# Reading a minibinder's interface with a multidrug resistance operon repressor

Our target is a bacterial multidrug resistance operon repressor. The site we care about is mostly helical, with some loop and a little strand, and our binder is a 74-residue minibinder that meets it with two helices.

Here is the target: MNMVKKTESQAEKVRKGSTGWMFKILCTSLDAEMSRELKHLGLNLGQFAVLMTLSEAEGLTQSEIGKKITMPGYATTRTIDALEEKRFVERRKDDRSRRSHRIYLTEQSRRIVPQLFTIIGKVNEHLLSTLSPKEQKDLVKILTKLVLSRTE

And here is the starting binder: GLEALLDKIESHLANAESQAEYLAAFFGREYRETGDEGKKKEYVEMFRESLAKVIEEFLRKAAAAVEAERRRQQ

Every structure and binding outcome here is a computed prediction, and none has been measured in an assay. Each trial mutates the best binder so far, which I'll call the working design, and is judged against it.

## Trial 1: F26I/Y43Q

We begin with two binder aromatics. F26, on helix 1, rests against target S55, L105, V113 and F117, while Y43, on helix 2, leans on target R110. We look at F26I/Y43Q, and the predicted call is sharply reduced binding.

The variant can't be placed reliably, so we have no new contacts to read. Isoleucine may fill the ring's space poorly, though either mutation could be responsible. We keep the starting design.

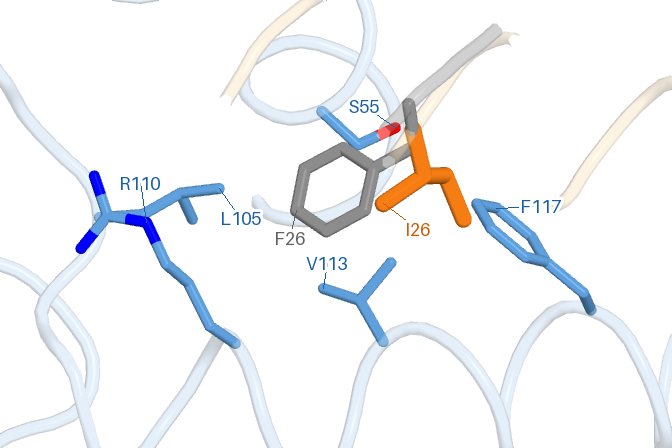
F26I is overlaid on the earlier pose, with the old side chain gray, the new one orange, and target S55, L105, R110, V113 and F117 blue. Here and below, any dashes link polar atoms that lie close in one sampled model; some don't hold up in repeat predictions, and the text doesn't count them.

## Trial 2: E30L/Y43R

Binder E30, on helix 1, forms a salt bridge with target R110 but lies near the like charge of target E58. Binder Y43 also touches that arginine. In the prediction, the E30L/Y43R change seems to help a great deal.

L30 still lies against target R110, and R43 pairs with target E107, despite sitting near R110's positive charge. Binder R29 gains a salt bridge to target E58. Plausibly, removing the binder's acid relieves repulsion while leucine preserves the packing. Both mutations enter the working design.

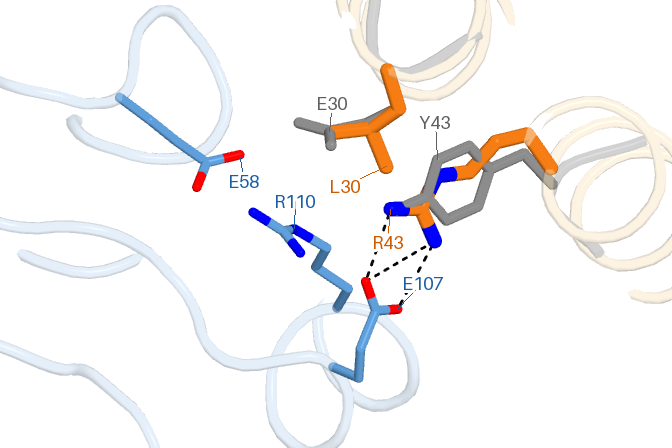
E30L/Y43R is shown with target E58, E107 and R110.

## Trial 3: Y22L/E49M

Binder Y22, on helix 1, sits against target F117, and binder E49, on helix 2, has no regular partner. The Y22L/E49M mutant is expected to bind far less avidly than the working design.

No dependable pose emerges. I suspect the lost ring, since only Y22 has a contact to lose, but the pair doesn't prove it. We keep neither.

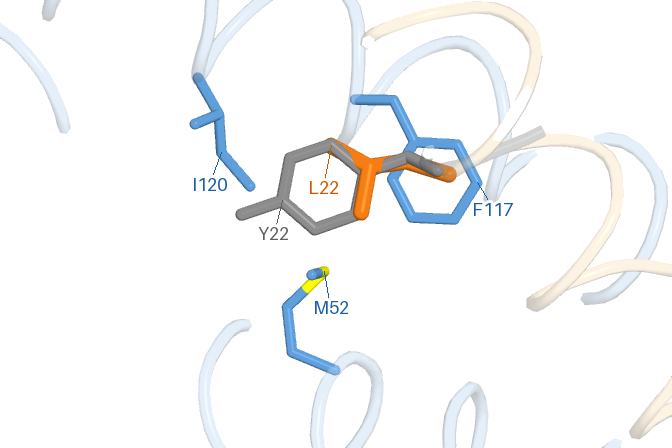
Y22L is overlaid on the earlier pose beside target M52, F117 and I120.

## Trial 4: F27M

Binder F27, on helix 1, lies against target P114. F27M, applied to this binder, yields a looser predicted binder.

Methionine makes no lasting contact with the target. A flat aromatic face often suits a proline ring, and a flexible chain probably covers it less well. F27 stays.

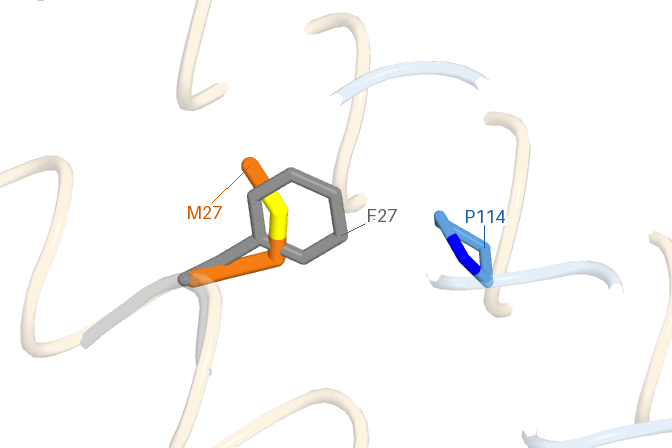
F27M is shown beside target P114.

## Trial 5: Y22I/R29K

Binder Y22 touches target F117. Further along helix 1, R29 hydrogen bonds to the backbone of target L54, S55 and E56, lies along E56, A57 and E58, and pairs with E58's charge. Owing to Y22I/R29K, the modelled complex weakens greatly.

I22 still reaches target F117, but K29 only grazes target E56, and binder F26 loses target L105. Lysine keeps the charge without arginine's spread of hydrogen bond donors, which likely matters here, although the missing ring may contribute. We drop both.

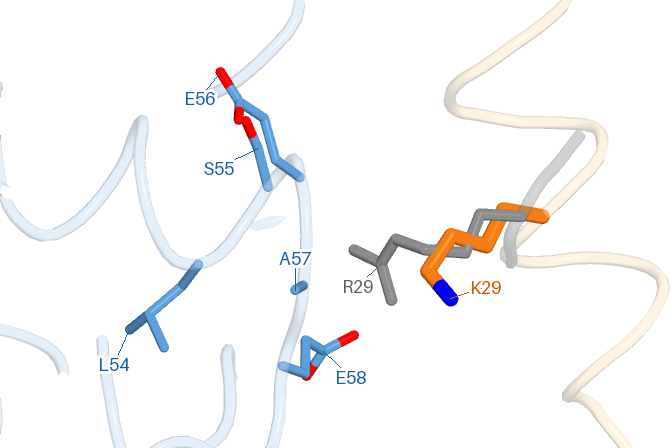
R29K is shown with target L54, S55, E56, A57 and E58.

## Trial 6: D7Y/Q19L

On binder helix 1, D7 touches target P133, and Q19 hydrogen bonds to target T118. We look at D7Y/Q19L, and the predicted call is much weaker binding.

The binder's placement becomes uncertain. Leucine can't supply that hydrogen bond, and tyrosine may crowd the proline, but we can't separate the effects. The working design stands.

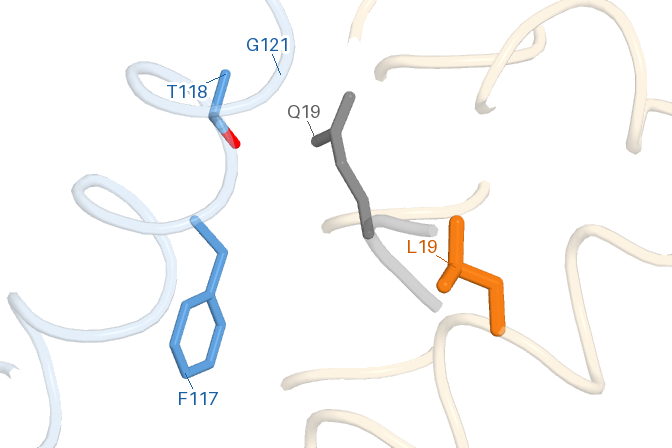
Q19L is overlaid on the earlier pose near target F117, T118 and G121.

## Trial 7: A14L

Binder A14, on helix 1, has no consistent contact with the target. The A14L change seems to help predicted binding.

Leucine reaches target P133 and K137, presumably burying nonpolar surface against the proline and the lysine's carbon chain. Elsewhere, binder N15 gains a hydrogen bond to the backbone of target G121, binder Y22 picks up target M52, and binder Q19 trades its bond with target T118 for packing against G121. We carry A14L forward.

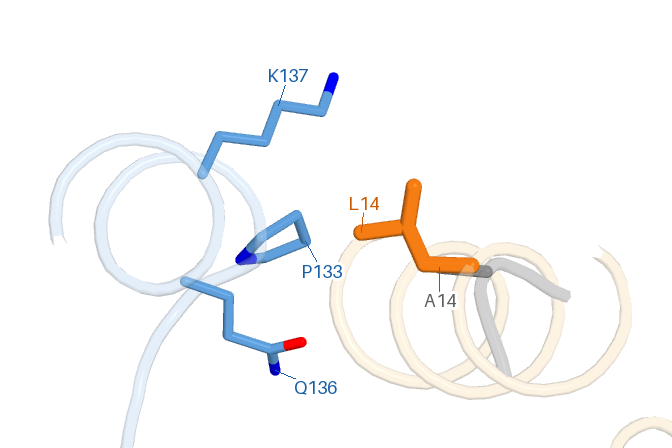
A14L is shown with target P133, Q136 and K137.

## Trial 8: D7V/Y22F

Binder D7 touches target P133, and binder Y22 now nestles among target M52, F117 and I120. The D7V/Y22F mutant should, by prediction, bind far less avidly than the working design.

We get no trustworthy pose. Phenylalanine retains the ring, so the hydroxyl may matter, or the damage may come from replacing the aspartate. Neither mutation is kept.

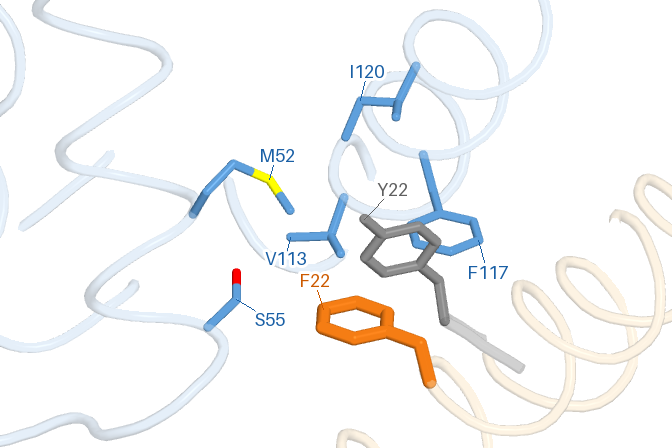
Y22F is shown among target M52, S55, V113, F117 and I120.

## Trial 9: S18Q

Binder S18, on helix 1, has no regular target partner. S18Q yields a binder predicted to be roughly equivalent to the working design.

Glutamine finds no partner either, which probably explains the indifference. Binder Y22 and R29 shed some packing at no evident cost. We stay with serine.

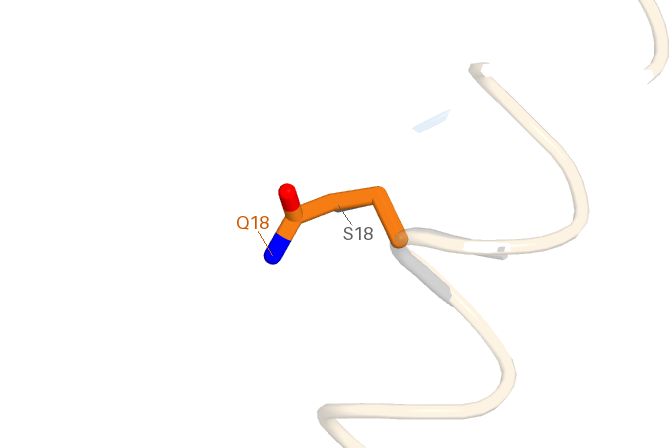
S18Q is shown with no target residue close enough to draw.

## Trial 10: R43Y

Binder R43 pairs with target E107 and sits near target R110, and this mutation restores the starting tyrosine. With R43Y, the modelled complex holds about as before.

Y43 hydrogen bonds to target R110, perhaps offsetting the lost salt bridge. Since either residue serves, E30L probably accounts for most of the gain in trial 2. The working design retains R43.

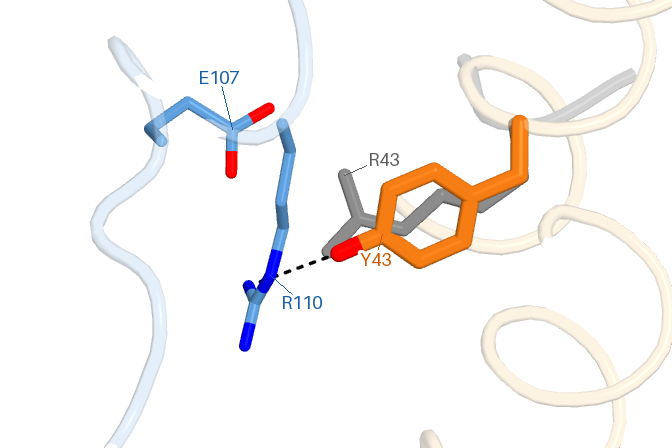
R43Y is shown with target E107 and R110.

## Trial 11: N15L/M46E

Binder N15, on helix 1, bonds to the backbone of target G121 and fits against G121 and E125. Binder M46, on helix 2, touches target R111. We look at N15L/M46E, and the predicted call is a large loss of binding.

No reliable arrangement appears. Leucine gives up the hydrogen bond, and glutamate puts charge where methionine offers nonpolar packing, so either could be costly. We set both aside.

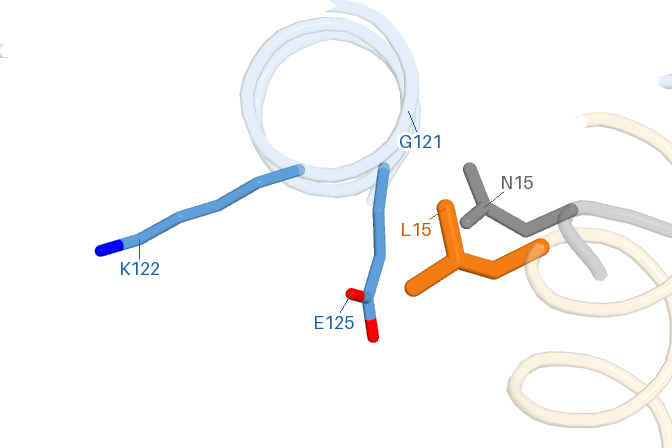
N15L is shown with target G121, K122 and E125.

## Trial 12: L14Y/Q19M

Binder L14 rests on target P133 and K137, and binder Q19 on target G121. The L14Y/Q19M change seems to hurt predicted binding badly.

Y14 keeps target K137 but loses P133, while M19 touches target T118 and G121. Tyrosine may fit leucine's spot poorly, or position 19 may need its polar amide. The working design is unchanged.

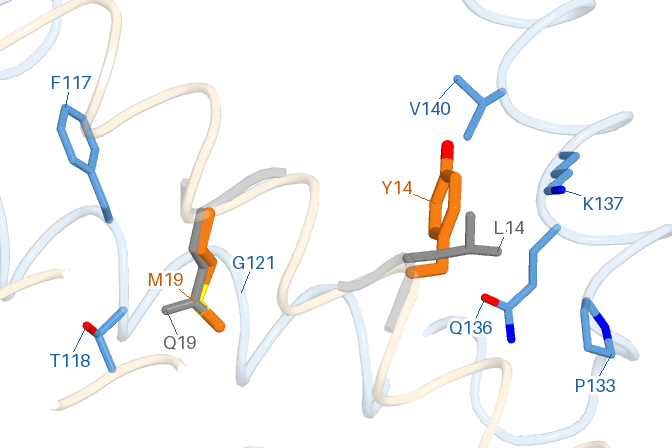
L14Y/Q19M is shown with target residues including T118, G121, P133 and K137.

## Trial 13: H12E

Binder H12, on helix 1, hydrogen bonds to target E125. The H12E mutant is expected to bind less avidly than the working design.

Now two acids face each other, and binder N15 also loses touch with target E125. The likely cost is swapping a hydrogen bond for repulsion. We keep histidine.

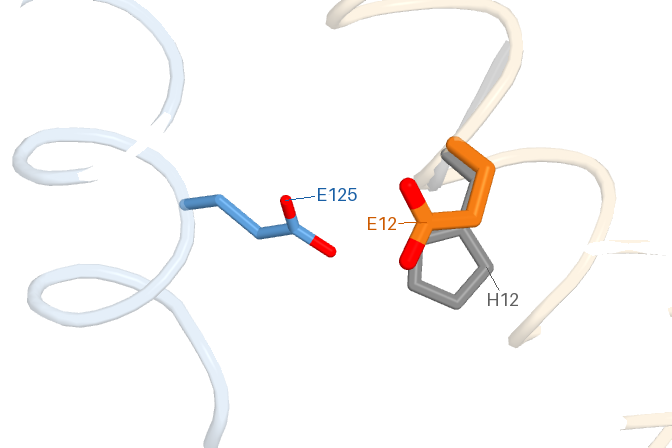
H12E is shown beside target E125.

## Trial 14: N15E/L30V

Binder N15 contacts target G121 and E125, bonding to the glycine's backbone, and binder L30 lies along target R110. Owing to N15E/L30V, the computed complex weakens substantially.

E15 keeps the packing but loses the hydrogen bond, and V30 merely brushes target E58 and R110. A carboxylate can't donate as an amide does, and valine looks too short, so both may contribute. Neither goes forward.

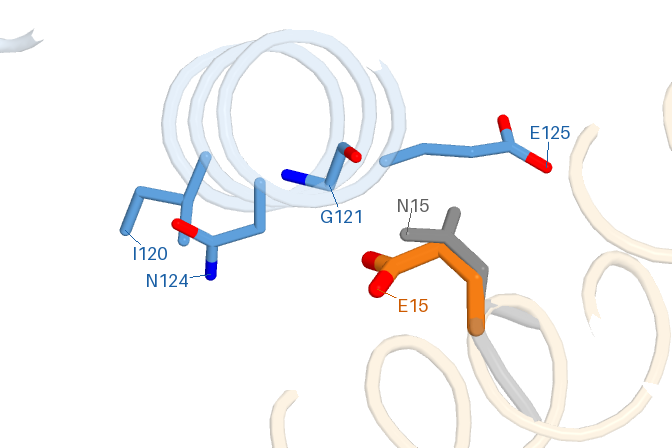
N15E is shown with target I120, G121, N124 and E125.

## Trial 15: F26N

Binder F26 is surrounded by target S55, L105, R110, V113 and F117. We look at F26N, and the predicted call is greatly reduced binding.

The variant has no convincing pose, and this time position 26 alone is responsible. A small polar amide presumably can't fill this largely hydrophobic patch. F26 stays.

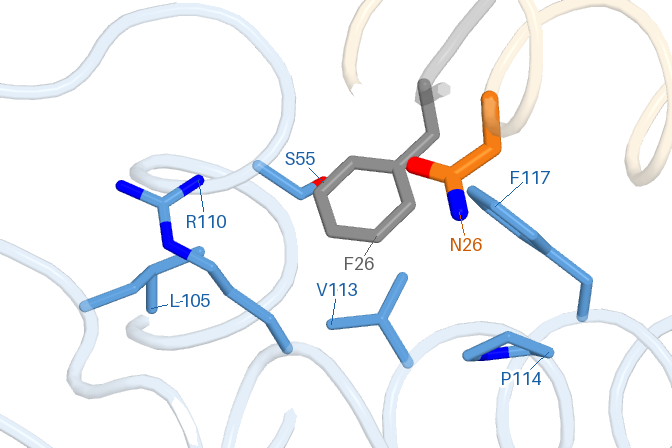
F26N is shown among target S55, L105, R110, V113, P114 and F117.

## Trial 16: Q19Y/K61H

Binder Q19 lies against target G121, and binder K61, on helix 2, forms a salt bridge with target E125. In the prediction, the Q19Y/K61H change seems to hurt severely.

We can't assign new contacts with confidence. Tyrosine may be too bulky so near the target helix, and a shorter, mostly neutral histidine would probably forfeit the salt bridge. We take neither.

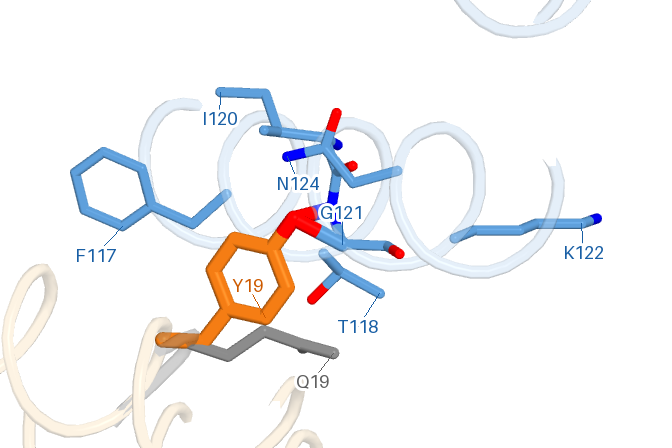
Q19Y is shown with target F117, T118, I120, G121, K122 and N124.

## The complex as a whole

The best design overall carries A14L/E30L/Y43R. It is predicted to bind far better than the start, with a confidently modelled interface.

Here is its sequence: GLEALLDKIESHLLNAESQAEYLAAFFGRLYRETGDEGKKKERVEMFRESLAKVIEEFLRKAAAAVEAERRRQQ

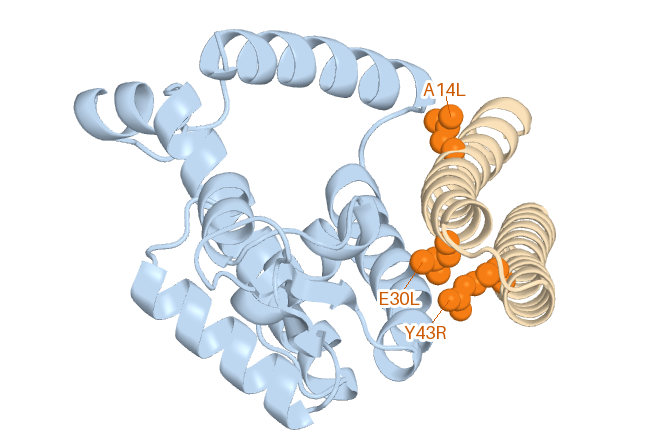
The whole complex shows the target in pale blue and the binder in pale orange, with the A14L/E30L/Y43R side chains as orange spheres.

So what does this target want? The predictions favor an aromatic core on binder helix 1, with F26 in the patch around target V113 and F117, and F27 against target P114. They favor leucine on either side, at binder position 14 against target P133 and K137, and at position 30 along target R110. Binder Y22 looks worth keeping too, though it is only ever changed alongside another residue.

Around that core, they favor hydrogen bond donors and positive charge, with binder H12 facing target E125. Paired mutations suggest, less firmly, keeping binder R29 for the backbone and acid of target L54 to E58, binder N15 and Q19 beside target G121, binder K61 near target E125, and binder D7 by target P133. There is some latitude at binder position 18, which accepts serine or glutamine, and at 43, which accepts arginine or tyrosine.

What the predictions advise against is a small polar residue at binder position 26, a flexible chain replacing the ring at 27, and an acid pointed at target E125 or, probably, E58.